Biochemist: The target is a DUF3227 domain-containing protein from a Candidatus Bathyarchaeota archaeon: MDEFERLLLKTIDETLRYTFGDVTTQAIYDYLEKKSCPISEIPRKLNTFSIELRMILGTGRRQILGSAAILEKTILKKLCLKLGIEFNEKGPVVFSDYIKKLREVYNHGKVRKF

The starting binder is a nanobody, numbered sequentially along its chain: QVQLVESGGGLVQAGGSLRLSCAASGSISSNNIVGWYRQAPGKQRELVATILSIGYTGYADSVKGRFTISRDNAKNTVYLQMNSLKPEDTAVYYCRHTLLGADGDVDYWGQGTQVTVSS

Folding the sequences together gives this model.
Amino acid sequence: MDEFERLLLKTIDETLRYTFGDVTTQAIYDYLEKKSCPISEIPRKLNTFSIELRMILGTGRRQILGSAAILEKTILKKLCLKLGIEFNEKGPVVFSDYIKKLREVYNHGKVRKF
Amino acid sequence: QVQLVESGGGLVQAGGSLRLSCAASGSISSNNIVGWYRQAPGKQRELVATILSIGYTGYADSVKGRFTISRDNAKNTVYLQMNSLKPEDTAVYYCRHTLLGADGDVDYWGQGTQVTVSS
Repeated sequence: MDEFERLLLKTIDETLRYTFGDVTTQAIYDYLEKKSCPISEIPRKLNTFSIELRMILGTGRRQILGSAAILEKTILKKLCLKLGIEFNEKGPVVFSDYIKKLREVYNHGKVRKF
Repeated sequence: QVQLVESGGGLVQAGGSLRLSCAASGSISSNNIVGWYRQAPGKQRELVATILSIGYTGYADSVKGRFTISRDNAKNTVYLQMNSLKPEDTAVYYCRHTLLGADGDVDYWGQGTQVTVSS
């Protein structure tokens, strides 16, 4: 697990615990493990994580962005802050696509000096 | 607009049982996370049981094996079955439905129901 993935997992964990508390967060992780998405696999199964969050939190019917999408946006904003990257409101809409973009930016920022 | 009404509290002797109900009125998604919280006098409110929209449950260590949370989607009601009650379970019990909104979290709380366990 590289540094980016550690930051991502820390950010997810902190966001879930702040939002729902430890008991509910553990129930979420237990559910994700049943779906073959244990904590250690989340960085490699971001689409599964996003889908299962929508199963857990529900979606806004008819009108409004659902709770899962709002939680994902909170995770993205916090991760951007940790990375020193400005959050882009017009960035990728899909959670996994935004994370992929952030990883690319993070990796390019590690360019060796010549 | 959503209202939550708790019921089923009361006075019970240690070792007894109670079943709490949390009925939701209005248009609330069955996909909410629902939790039962309790607050004893002079103490902080604590989460004791939670149920995810998909039926998965979680419990505080202090109530594991004694309390069971369940959901009846047809009645839009969440239950807390409390068995083997102890005096330390004495508290006001609240249900909470959590829905995250675009402008912040939207939480619905009930008014609470008193549970008193006598020795």

Where do they meet?

Structural biologist: At a largely hydrophobic site made of target helices, including F20, V23, Y31, M55 and I70, and loop residues between G58 and G66. Every structure and outcome here is a prediction, with nothing measured at the bench.

Biochemist: The first trial is S29V, in the binder's CDR1. What happens?

Structural biologist: It ranks about the same. Serine has no stable contact, while valine rests against target R61 and hydrogen-bonds to it through the backbone. That brings no clear benefit, so the start remains the working design.

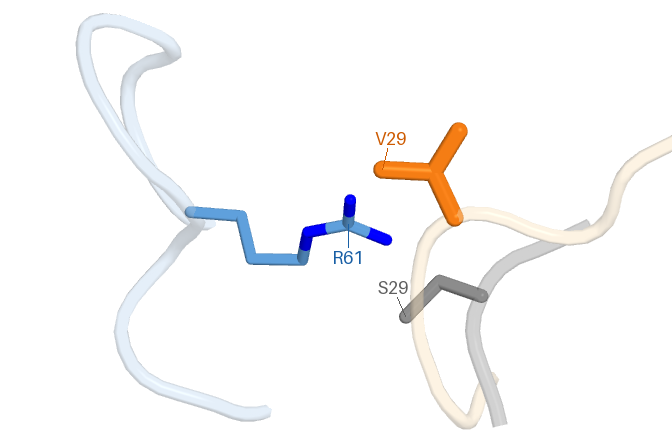
S29V near target R61, with the old binder overlaid on the new pose; old side chains are gray, new ones orange and target residues blue. Here and below, any dashes link polar atoms that lie close in one sampled model; the text goes by what most predictions agree on, which may be fewer bonds.

Biochemist: What about G58D, in CDR2?

Structural biologist: A large predicted loss. The binder's glycine only grazes target V23 and A27, and with aspartate the model cannot place the binder reliably. A charged side chain may not fit so close to that helix.

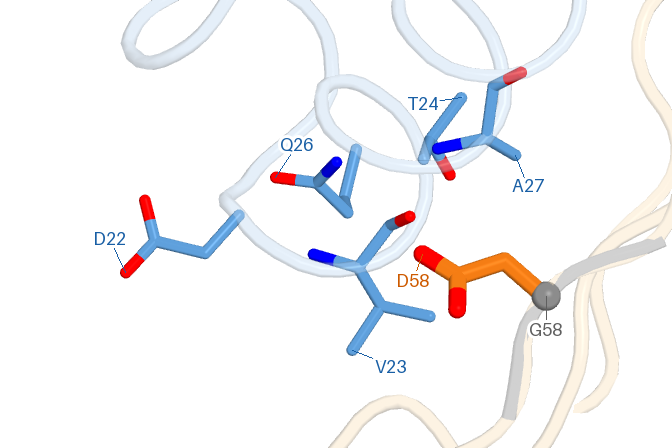
G58D overlaid on the earlier pose, near target D22, V23 and A27.

Biochemist: And Y56W, also in CDR2?

Structural biologist: It ranks far lower. The tyrosine lies against target D30, Y31 and K34, a surface suited to a ring with a polar tip. Tryptophan leaves the pose uncertain, perhaps because it is bulkier and lacks the hydroxyl.

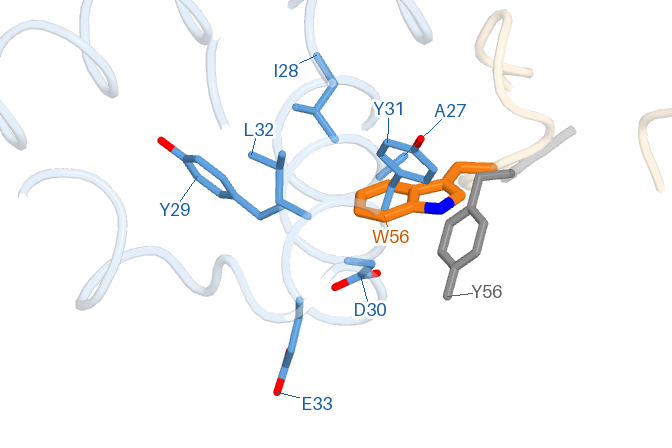
Y56W overlaid on the earlier pose, near target A27, D30 and Y31.

Biochemist: How does G58K fare?

Structural biologist: It is much less likely to bind, by the model. Glycine's light touch on target V23 and A27 again gives way to an unreliable pose. Both charges lose, which suggests a shortage of room.

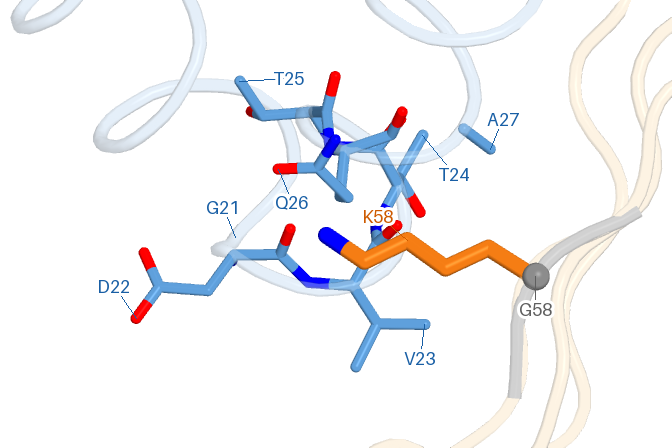
G58K overlaid on the earlier pose, near target D22, V23 and A27.

Biochemist: What does A102G do in CDR3?

Structural biologist: It makes a poorer predicted binder, with no dependable pose. Alanine only brushes target I70, so contacts explain little, though glycine may loosen the loop. The working design is still the start.

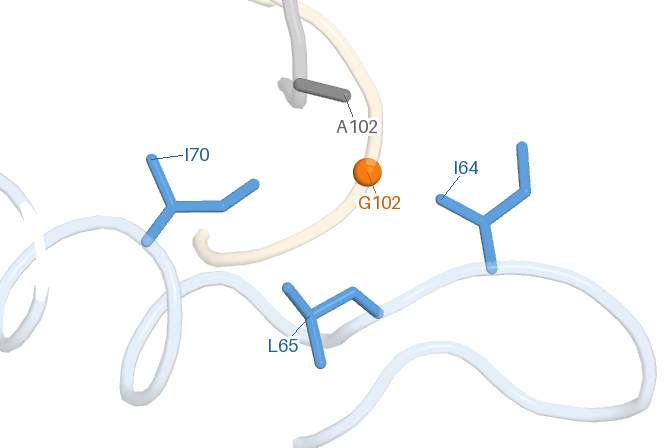
A102G overlaid on the earlier pose, near target I64, L65 and I70.

Biochemist: And T98I, in the same loop?

Structural biologist: The modelled interface improves. Both residues sit against target F20, but isoleucine replaces a hydroxyl with hydrocarbon, probably a better match for the ring. Binder S53 also gains a hydrogen bond to the backbone of target G58. This becomes the working design.

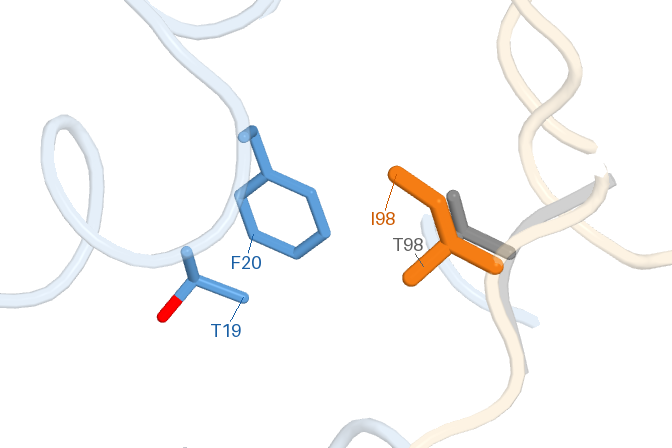
T98I beside target T19 and F20.

Biochemist: What if G58W is added to that?

Structural biologist: It ranks lower. The binder adopts a different pose, with tryptophan on target V93, whereas glycine skims V23 and A27. Presumably the ring cannot fit the original arrangement.

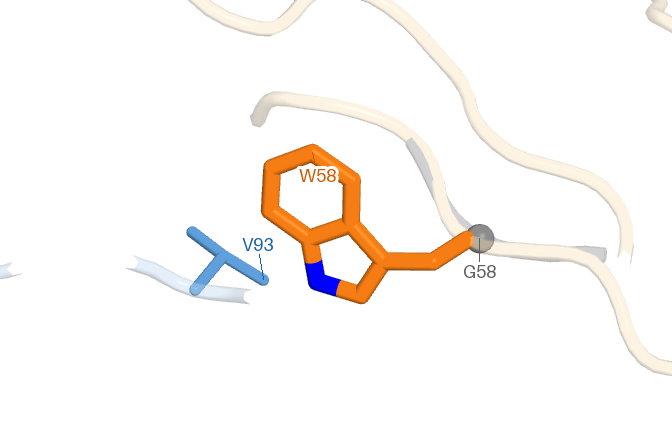
G58W beside target V93, with the old binder overlaid on the new pose.

Biochemist: What comes of I98Q?

Structural biologist: The modelled interface deteriorates sharply. Isoleucine covers target F20, while glutamine yields no trustworthy pose. That fits a preference for a nonpolar partner here, so isoleucine stays.

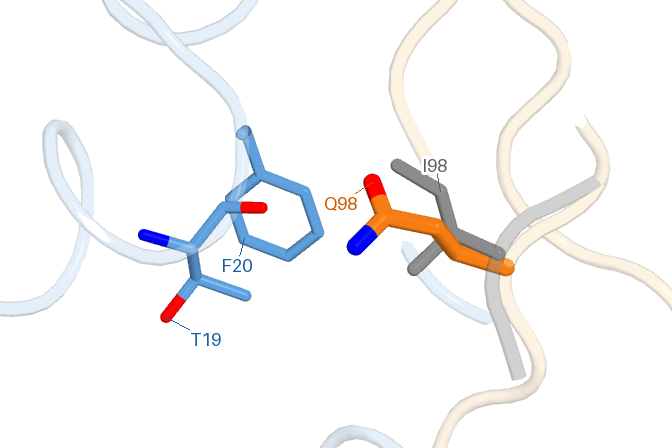
I98Q overlaid on the earlier pose, near target T19 and F20.

Biochemist: How about I54L, in CDR2?

Structural biologist: A predicted loss. Leucine still meets target Y31 and M55, but neighbouring binder S53 loses its hydrogen bonds to the backbone of target I56, L57 and G58. Moving the side chain's branch point may change how the loop sits.

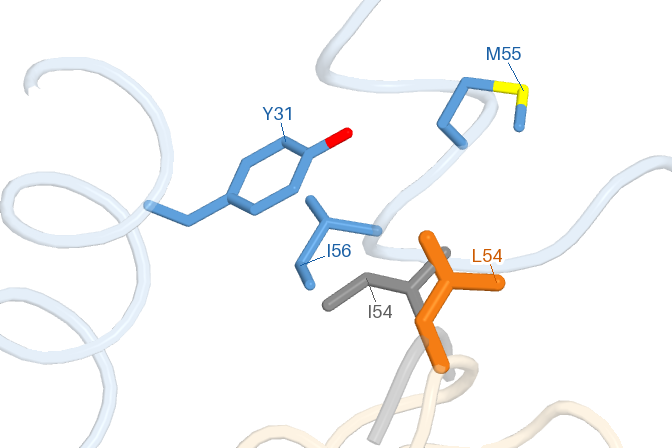
I54L beside target Y31, M55 and I56.

Biochemist: And D105L, in CDR3?

Structural biologist: It is a far poorer predicted binder, and its placement is uncertain. Aspartate makes only glancing contact with target T19, which doesn't explain so large a drop. It might support the loop's shape or simply suit an exposed position.

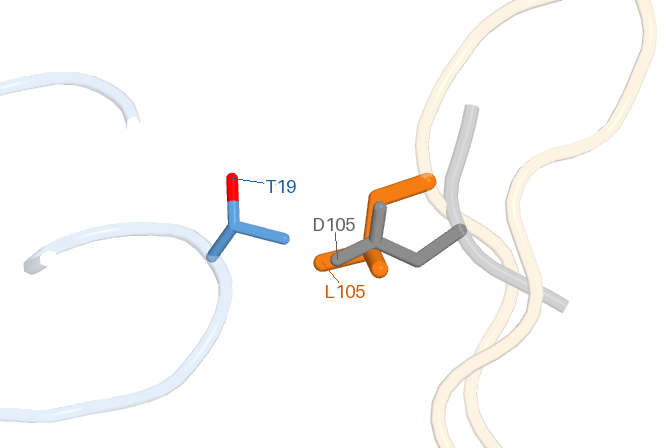
D105L near target T19.

Biochemist: What does S53A do in CDR2?

Structural biologist: It ranks higher. Alanine gives up serine's side-chain hydrogen bonds to the backbone of target I56, L57 and G58, but keeps the main-chain bond with I56 and the contact with L57. Binder I54 gains a main-chain bond with target M55. A methyl may suit this hydrophobic spot better than a hydroxyl. The working design is now T98I + S53A.

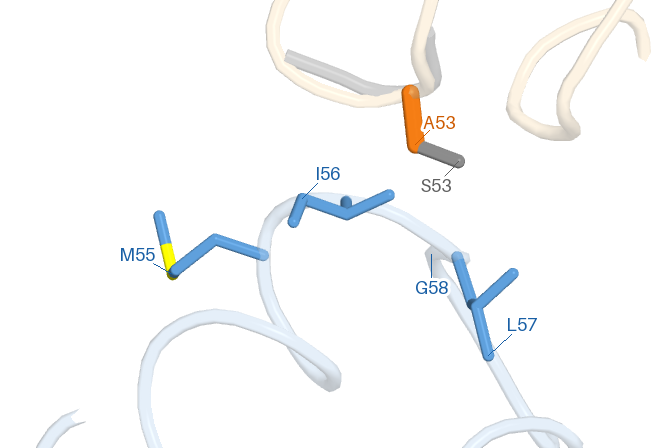
S53A beside target M55, I56, L57 and G58.

Biochemist: What about L100V, in CDR3?

Structural biologist: A steep predicted loss. Leucine nestles among target T19, S67, I70 and L71, with its backbone hydrogen-bonded to S67. Valine, apparently too short, holds no lasting contact. The pose shifts, separating binder I33 from target T24 and breaking the bond between binder I54 and target M55.

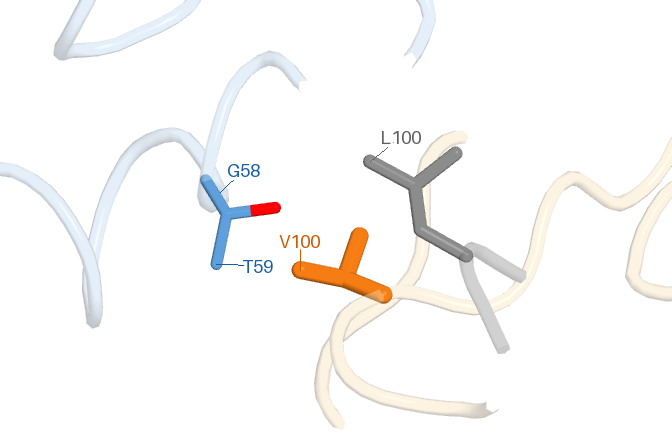
L100V near target G58 and T59, with the old binder overlaid on the new pose.

Biochemist: And L100F?

Structural biologist: It is less likely to bind, by the model. Phenylalanine keeps target S67, I70 and L71 and reaches L57, but loses T19 and the hydrogen bond to S67. Binder T50 gains contact with target V23, while binder I54 loses its bond with M55. The pocket seems to fit leucine best, and leucine stays.

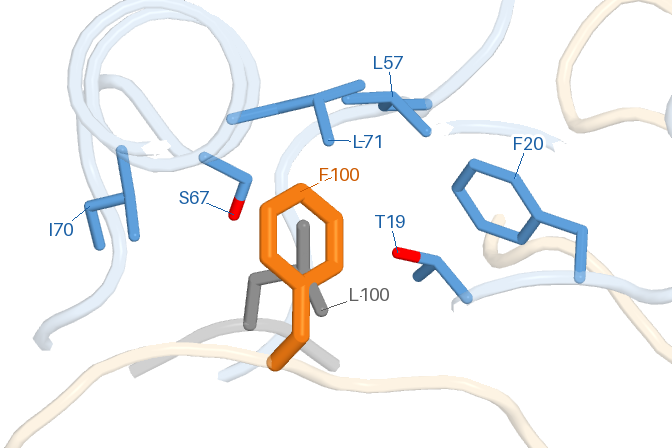
L100F among target T19, F20, L57, S67, I70 and L71.

Biochemist: How does I54V turn out?

Structural biologist: A predicted gain. Valine keeps target Y31 and M55, though the main-chain bond with M55 goes, as does binder A53's contact with target L57. Binder T50 and L99 gain contacts with target V23 and R61, respectively. Valine branches close to the backbone like isoleucine, and its smaller size may let the binder settle better. The swap joins the working design.

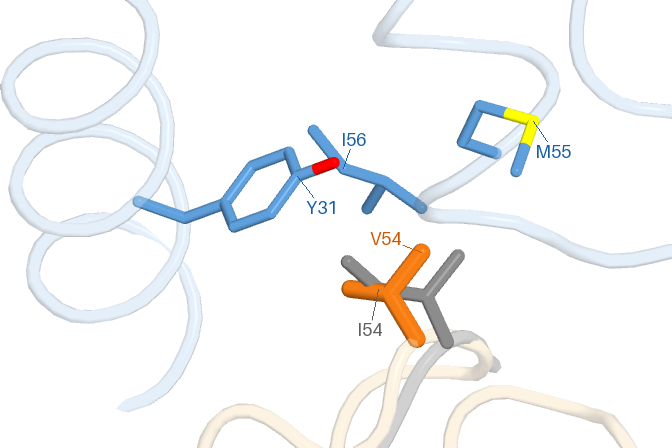
I54V beside target Y31, M55 and I56.

Biochemist: What happens with G58S?

Structural biologist: The modelled interface deteriorates. Serine presses on target V23 and A27, which glycine just skims, yet the closer contact doesn't help. Even a small side chain may crowd the helix, or the binder may need glycine's backbone freedom.

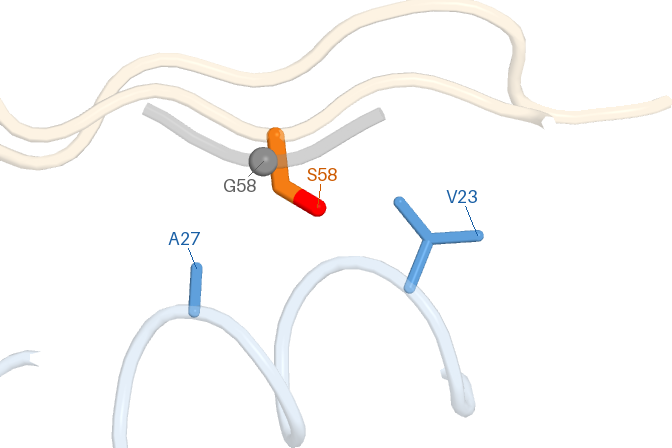
G58S beside target V23 and A27.

Biochemist: And N31L, in CDR1?

Structural biologist: The ranking is essentially unchanged. Asparagine lightly touches the target from L57 to G60, leucine only L57 and G58, and binder L99 trades target R61 for Q63. The position seems peripheral, and the swap isn't kept.

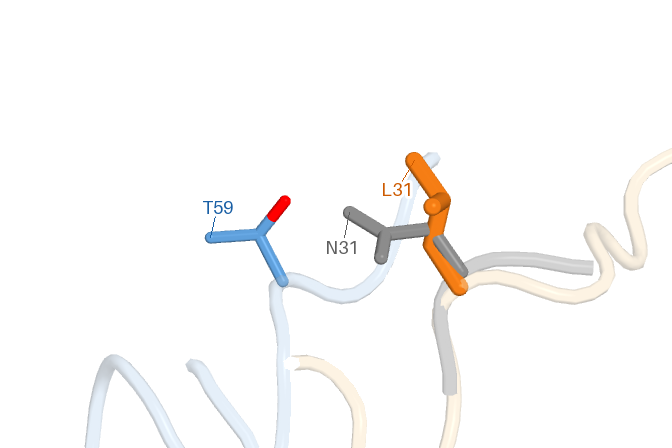
N31L near target T59.

Biochemist: So which design is best overall?

Structural biologist: S53A + I54V + T98I, which ranks far above the start and has a confidently predicted interface: QVQLVESGGGLVQAGGSLRLSCAASGSISSNNIVGWYRQAPGKQRELVATILAVGYTGYADSVKGRFTISRDNAKNTVYLQMNSLKPEDTAVYYCRHILLGADGDVDYWGQGTQVTVSS

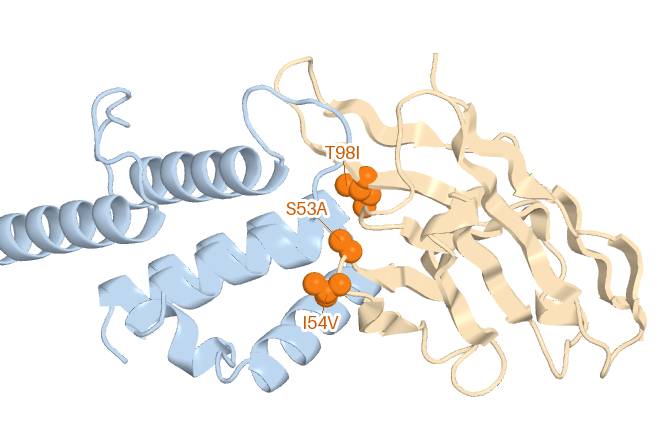
The final complex, with the target pale blue, the binder pale orange and the side chains changed from the start as orange spheres.

Biochemist: What does this target want from a binder?

Structural biologist: The predictions favor closely fitted hydrophobic side chains. In CDR3, that means isoleucine at 98 against target F20, and leucine at 100 among target T19, S67, I70 and L71. In CDR2, it means alanine at 53, bonded by its backbone to target I56, valine at 54 against target Y31 and M55, and tyrosine at 56 along target D30, Y31 and K34. Binder N32, I33, L47, T50, L52 and L99 also contribute contacts, but no trial varies them.

On the binder, the predictions argue against replacing G58, whether with something small, large or charged. They also disfavor glutamine at 98, leucine at 54, tryptophan at 56, and valine or phenylalanine at 100. A102 and D105 are best kept despite their faint contacts, while the hydrophobic swaps at 29 and 31 make little predicted difference.